The target was the acid stress chaperone HdeA from Providencia.

Target sequence: MKKYFVIGAVITSLASMSAMAADKKDEAKPVAEWTCEEFLAIDDNFYPTAVGVGELLTKKDKVEDAVLDVDGIQTITPLVIDACKKDTKANFVEQVKKAKQ

Starting minibinder sequence: SIEKLLEELKELIEKAAKETSEEEKERIAERIMKKIMEIGELVKKSGDKKLEKILIAYQLKFGLLNLDIVAKFLMKFKKKKNQ

In silico complex, binder last:
Amino acid sequence: MKKYFVIGAVITSLASMSAMAADKKDEAKPVAEWTCEEFLAIDDNFYPTAVGVGELLTKKDKVEDAVLDVDGIQTITPLVIDACKKDTKANFVEQVKKAKQ
Amino acid sequence: SIEKLLEELKELIEKAAKETSEEEKERIAERIMKKIMEIGELVKKSGDKKLEKILIAYQLKFGLLNLDIVAKFLMKFKKKKNQ
């Protein structure tokens, strides 16, 4: 008997889930493509990290010259969270851009 | 203490910044993420806005290390269980 077979519980999951292993290299979605729903789903300890990355993406300037704005991030993070809760289909980075205005 | 944990986080970020191996940098990034979660819970309990700012400063430095790695791990560390 083959390893991907034997158990009834392994059956359907096994065959279907093999495609997951083939797709592992694409598990990270670029932040620029995130919806608000995807942002809200991350562990809330990382909301400031995500908002900071999003802010960098709104600046079309050089990322390596980005100035860390801790007070700004602390201020806008709750605003971005609230905005995203109101429109979960919105683009996350666009909501970060609006919160800065 | 939260201050000691913040110093440990700083050291991990500096170690990741110096690392040239992408595989090892990803391992350190995972350790950084776990440390941020640990400290974040403690800072929330403390209500200390100054400590919150310090943690955010390190979170931003971490975010600048490698945007692709950070994005990968942010999607990996989702709100647990309820799903």
């Amino acid at each position: 008997m083959k390893k991907y077979f034997v158990i009834g519980a392994v059956i359907t999951s096994l065959a279907s889930m093999s495609a997951m292993a083939a797709d592992k290299k694409d598990e990270a979605k670029p932040v620029a493509e995130w919806t608000c729903e995807e942002f809200l789903a991350i562990d809330d300890n990382f909301y400031p990290t995500a908002v900071g990355v999003g802010e960098l993406l709104t600046k079309k300037d050089k990322v390596e010259d980005a100035v860390l704005d801790v007070d700004g991030i602390q201020t806008i993070t709750p605003l971005v969270i609230d905005a995203c809760k109101k429109d979960t289909k919105a683009n996350f980075v666009e909501q970060v851009k609006k919160a800065k205005q | 203490s939260i201050e000691k944990l913040l110093e440990e986080l700083k050291e991990l970020i500096e170690k990741a910044a110096k690392e040239t191996s992408e595989e090892e940098k990803e391992r350190i990034a995972e350790r950084i993420m776990k440390k941020i979660m640990e400290i974040g819970e403690l800072v929330k309990k403390s209500g200390d806005k100054k400590l919150e700012k310090i943690l955010i400063a390190y979170q931003l430095k971490f975010g600048l290390l490698n945007l692709d790695i950070v994005a990968k791990f942010l999607m990996k560390f989702k709100k647990k269980k309820n799903q």

All structures and binding outcomes described here are computational estimates, and none was measured experimentally.

The first mutant carried M37R, at a helix 2 methionine that rested against target F46. The mutation was predicted to boost binding, and the mutant became the parent sequence. Arginine kept the F46 contact, and its charge may have suited the nearby target D43 and D44, although no salt bridge appeared.

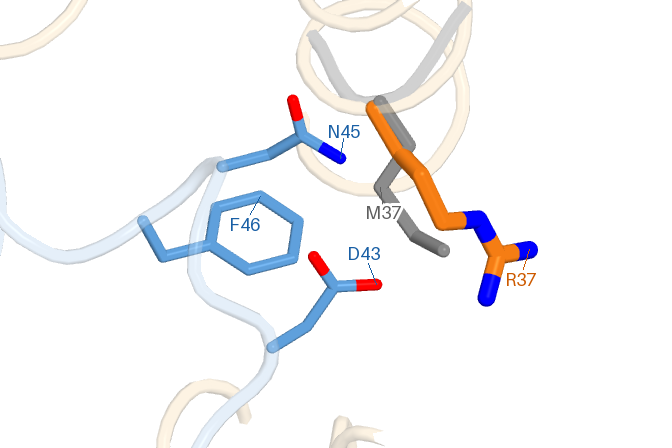
M37R near target D43, N45 and F46, with the old side chain in gray, the new one in orange and target residues in blue. The close-ups each come from a single predicted structure, whose polar contacts are dashed; the text goes by what most predictions agree on, which may be fewer bonds.

R37T replaced that same arginine. Predicted affinity was much lower, and the mutation was discarded. Threonine only grazed target D43, N45 and F46, suggesting that a short side chain could not reach far enough.

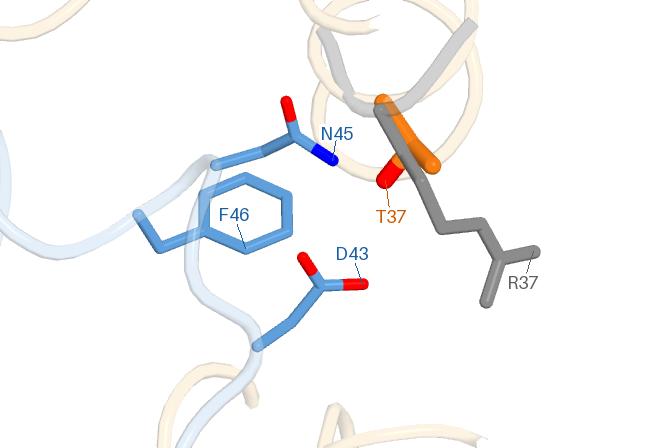
R37T beside target D43, N45 and F46.

The next mutant combined K18R, at a helix 1 position without steady target contact, with L64K, at a helix 3 leucine touching target L56 and L68. The calculation favored the pair, and both were retained. K64 lay against target L56 and V63 and hydrogen-bonded to the backbone of target A66. Since R18 remained out of contact, K64 was the likelier contributor.

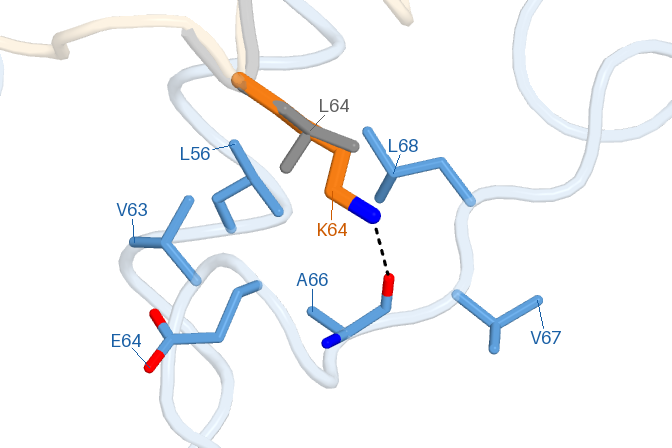
L64K among target L56, V63, A66 and L68.

M33L, Q59T and L74A were introduced together. Binder M33 had touched target F46, Q59 had hydrogen-bonded to target N45 and T49, and L74 in helix 4 had nestled among target W34, F46, T49 and A50. The combination was computed to be highly unfavorable and was dropped. L33 still reached F46, but T59 kept only the T49 bond and A74 only the W34 contact. Lost packing and hydrogen bonding probably shared the cost.

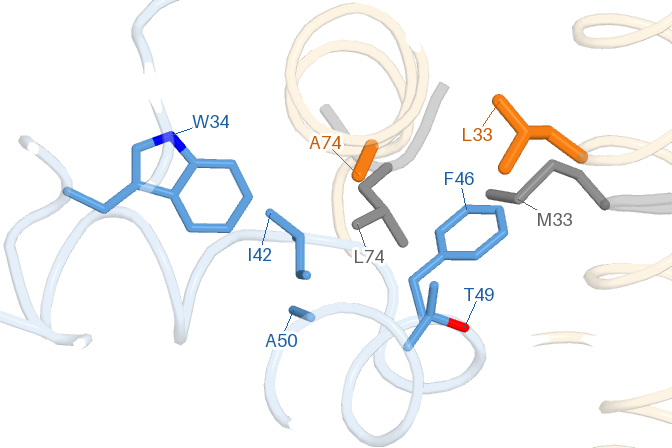
L74A and M33L with target W34, F46, T49 and A50.

R37M restored methionine beside target F46, while G63A altered a helix 3 glycine that scarcely reached target T49, V53 and L56. This mutant was predicted to diminish binding and was not kept. Contacts were essentially unchanged at both sites, but the result agreed with the earlier preference for arginine over methionine.

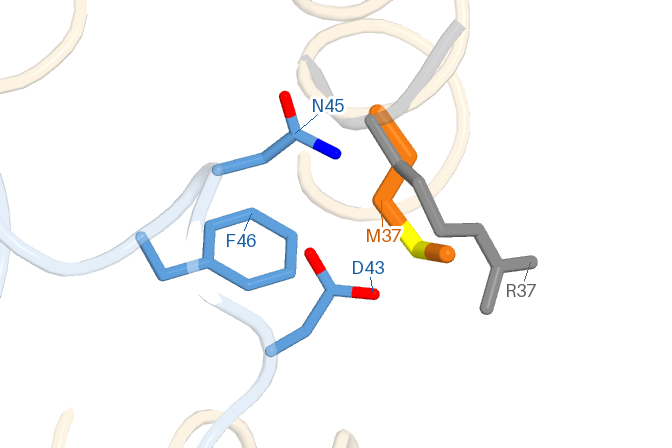
R37M near target D43, N45 and F46.

Another mutant contained A71Q, K78P and K80P. Binder A71 had brushed target K29, V31 and W34; in the C-terminal loop, K78 had touched target A41 and K80 had no steady partner. Predicted affinity was about the same, so the parent sequence stood. Q71 gained packing and a hydrogen bond with target V31, while both prolines made only glancing contact. Any gains may have been small or offset.

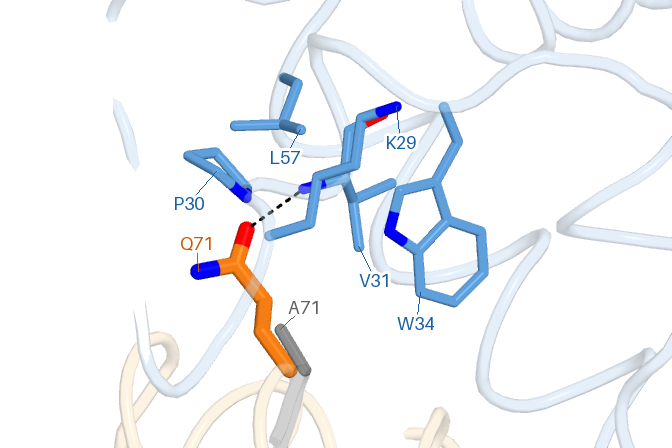
A71Q with target K29, V31 and W34.

G63L, M75K and K78P were then combined, changing the glycine near target V53, a helix 4 methionine on target W34 and the lysine on target A41. They were predicted to stabilize the complex and formed the new parent sequence. L63 filled space against target G52, V53 and L56, and K75 kept W34 while adding a salt bridge to target E38. P78 made little contact but may have stiffened the loop. Binder R37 also settled against target D43. This mutant alone could not apportion the benefit.

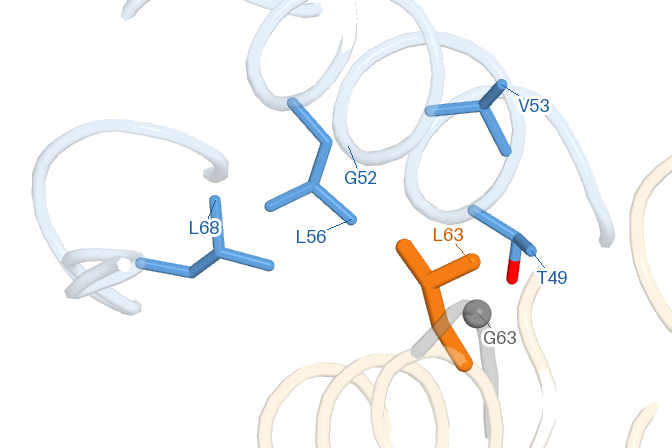
G63L among target G52, V53 and L56.

Q83E changed the C-terminal glutamine, which packed against and hydrogen-bonded to target D43 and D44. The calculation strongly disfavored it, and Q83 stayed. Glutamate held no steady contact, and binder K79 lost its bond to the target L40 backbone. Replacing a hydrogen-bond donor with a negative charge probably caused repulsion from the two aspartates.

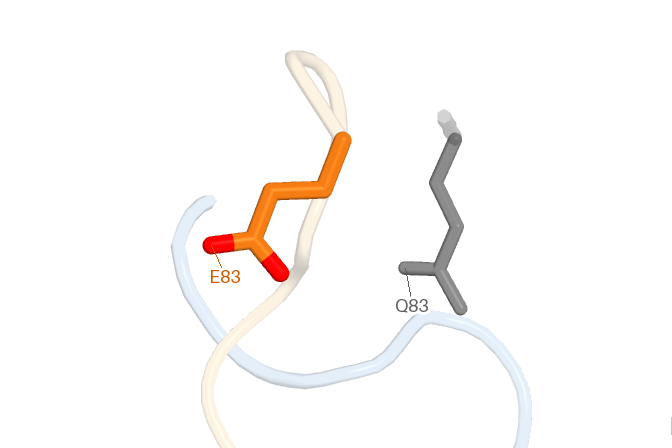
Q83E, with no target residue near enough to be drawn.

R37K, I56K and K64E altered the arginine on target D43 and F46, a helix 3 isoleucine among target P48, V70, I73 and Q74, and the lysine bonded to target A66. Predicted affinity fell sharply, and none was adopted. K37 formed a salt bridge with D43, but K56 lost V70 and I73, and E64 retained only target L68. Placing a charge in a hydrophobic patch and losing the A66 bond were both plausible causes.

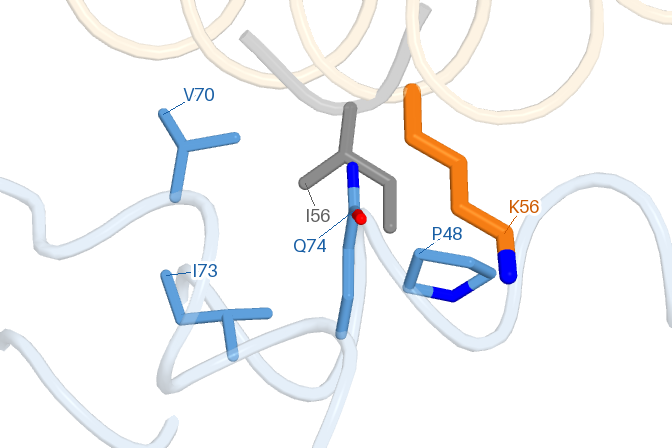
I56K with target P48, V70, I73 and Q74.

K64R and L74Y enlarged the lysine beside target V63, A66 and L68 and the leucine between target W34 and F46. The pair was predicted to destabilize the complex severely and was rejected. The binder shifted: R64 bonded to the backbone of target E64 and A66, while Y74 left its pocket and touched target V6. Tyrosine may have been too bulky for the site, although it was not tested alone.

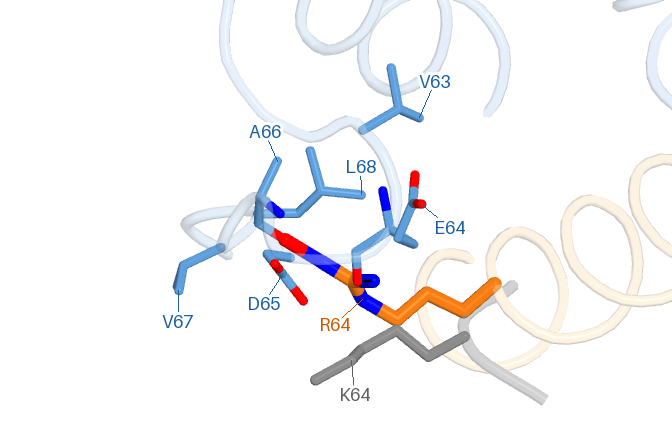
K64R near target V63, E64, A66 and L68.

G40Y, K75W and K79Y introduced aromatic residues. Binder G40 in helix 2 had grazed target N45, K75 had paired with target E38, and K79 had hydrogen-bonded to target L40, A41 and Y47. This set was computed to be very unfavorable and was set aside. Y40 gained contacts with target D44 and N45, but W75 moved to target E27 and A28, and Y79 had no steady partner. The added packing apparently could not replace the lysines' polar interactions.

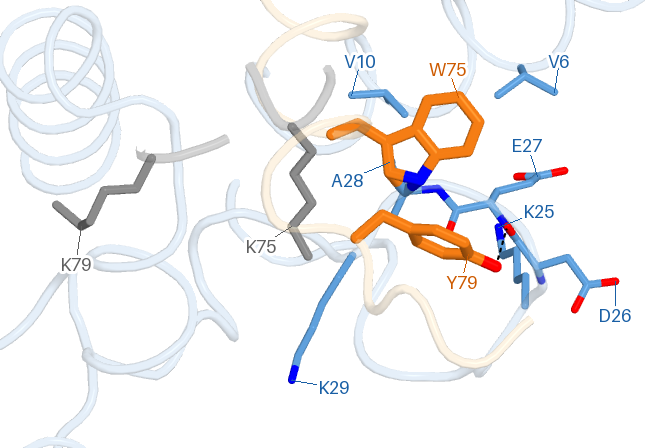
K75W and K79Y with target E27, A28 and K29.

K75Y alone replaced the lysine that touched target W34 and E38. Predicted affinity was lower, so lysine was retained. Tyrosine packed against target A28, K29 and W34 but could not form the salt bridge, which supported a role for positive charge here.

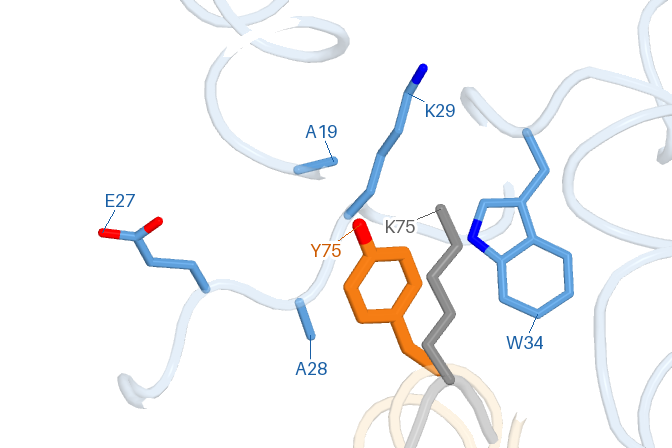
K75Y beside target A28, K29 and W34.

M33Y, R37F and L67Y changed two residues resting on target F46 and a helix 4 leucine against target V53 and V63. The mutant was predicted to diminish binding greatly and was abandoned. Y33 kept F46 and Y67 added target L56, but binder F37 and L74 both lost F46, and Q83 lost target D43. The rings may have crowded the surface around F46.

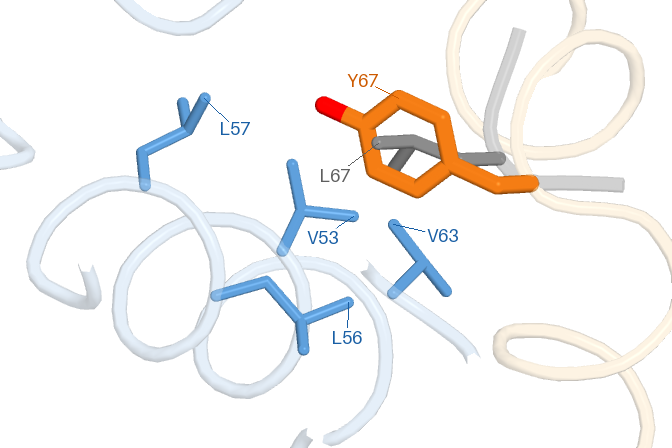
L67Y with target V53, L56 and V63.

I28M and K35R, at helix 2 positions without steady contacts, accompanied E52A, at a helix 3 glutamate hydrogen-bonded to target Q74. The calculation disfavored the mutant, leaving the parent sequence unchanged. None of the new residues held a contact, and binder K49 also lost its backbone bond to Q74. Weaker anchoring at Q74 was the likeliest explanation.

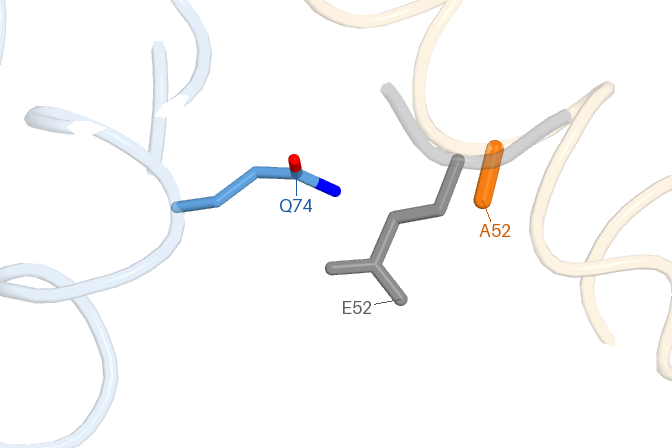
E52A near target Q74.

P78K reverted the loop proline, which only skimmed target A41, I42 and D43. The reversion was predicted to destabilize the complex substantially, and proline was kept. Lysine made equally faint contact, but binder Q83 lost target D43 and K75 lost its packing against target E38. Proline therefore probably acted by shaping the loop, at least in this parent sequence.

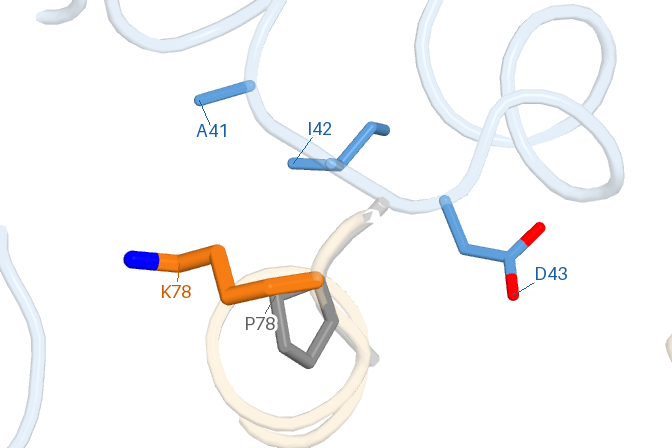
P78K with target A41, I42 and D43.

K80R changed a loop lysine in marginal contact with target D43. It was computed to be roughly neutral and was not adopted. Arginine was just as peripheral and preserved the charge, which likely explained the tolerance.

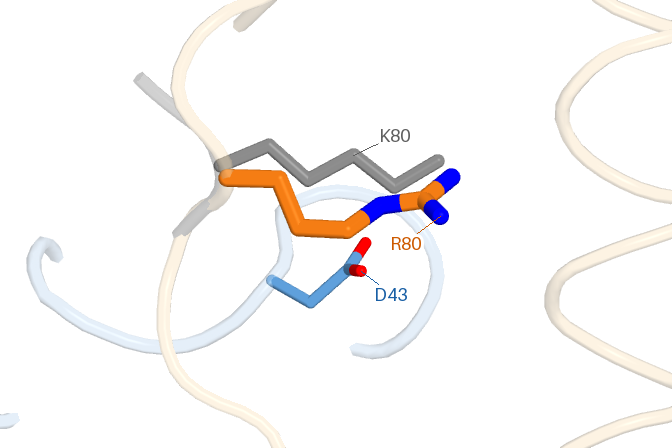
K80R near target D43.

L74N and Q83H replaced the leucine among target W34, F46, T49 and A50 and the glutamine bound to target D43 and D44. Predicted affinity was far lower, and both were discarded. Neither new residue held a contact, and the binder shifted, bringing its F62 and N66 against target V10. Removing a hydrophobic and a polar anchor together probably unseated it.

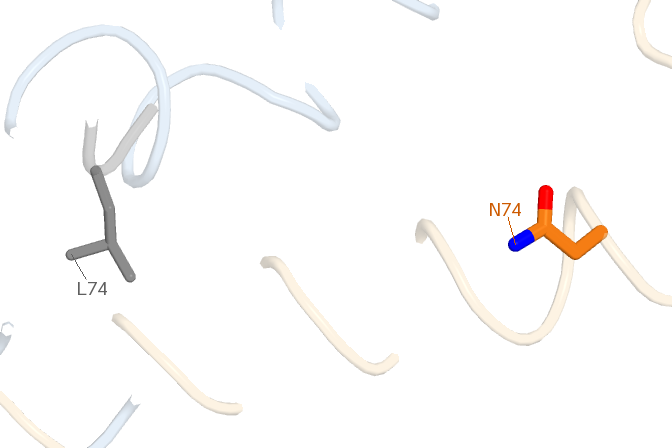
L74N, with no target residue close enough to be shown.

K44T, E52V and K79V changed a helix 2 lysine salt-bridged to target D44, the glutamate bonded to target Q74 and the lysine bonded to target L40, A41 and Y47. The calculation heavily disfavored them, and the parent sequence was retained. T44 lost contact, while V52 and V79 only brushed Q74 and A41, respectively. These short side chains evidently could not reproduce the polar links.

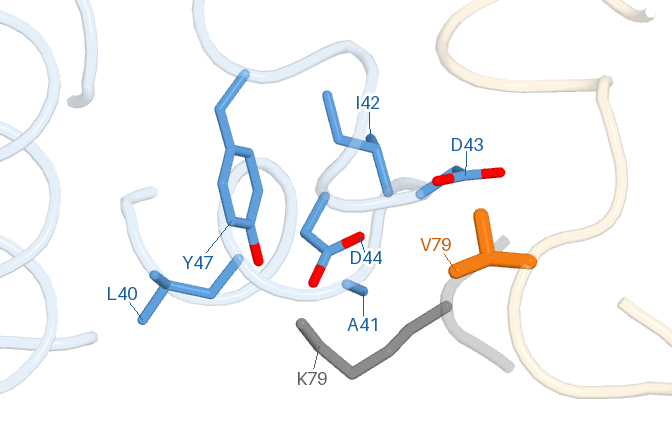
K79V with target L40, A41 and Y47.

The best design was the seventh mutant, which had accumulated K18R, M37R, G63L, L64K, M75K and K78P. Its interface was modelled with confidence, and its predicted affinity was much higher than that of the starting design.

Final sequence: SIEKLLEELKELIEKAARETSEEEKERIAERIMKKIREIGELVKKSGDKKLEKILIAYQLKFLKLNLDIVAKFLKKFPKKKNQ

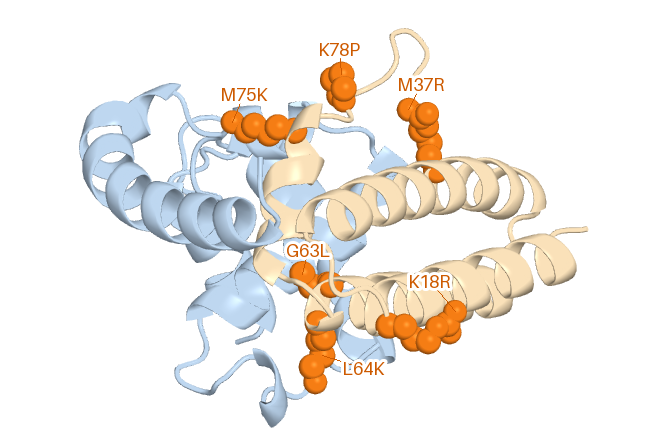
The final complex, with the target in pale blue, the binder in pale orange and side chains that differ from the start as orange spheres.

Overall, the predictions favored a hydrophobic core bordered by polar anchors. Binder M33, I36, L74 and F77 covered target F46, with L74 also reaching target W34. Binder I56 and L60 covered target V70 and I73, and L63 and L67 met target V53. Aliphatic side chains appeared to suit positions 56, 63, 67 and 74, although these were varied only in combinations.

Around the core, the predictions favored long, positively charged residues near the target's acidic groups: binder R37 by D43, K44 by D44 and K75 by E38. Binder E52, Q59, K64 and K79 supplied hydrogen bonds, while P78 and a neutral Q83 appeared to hold the tail against target D43 and D44. The clearest things to avoid were a short residue at binder position 37, tyrosine at 75, lysine in place of P78 and a negative charge at 83. Combined mutants also argued against charging I56, shrinking or enlarging L74, and replacing the polar anchors with aromatic or small side chains.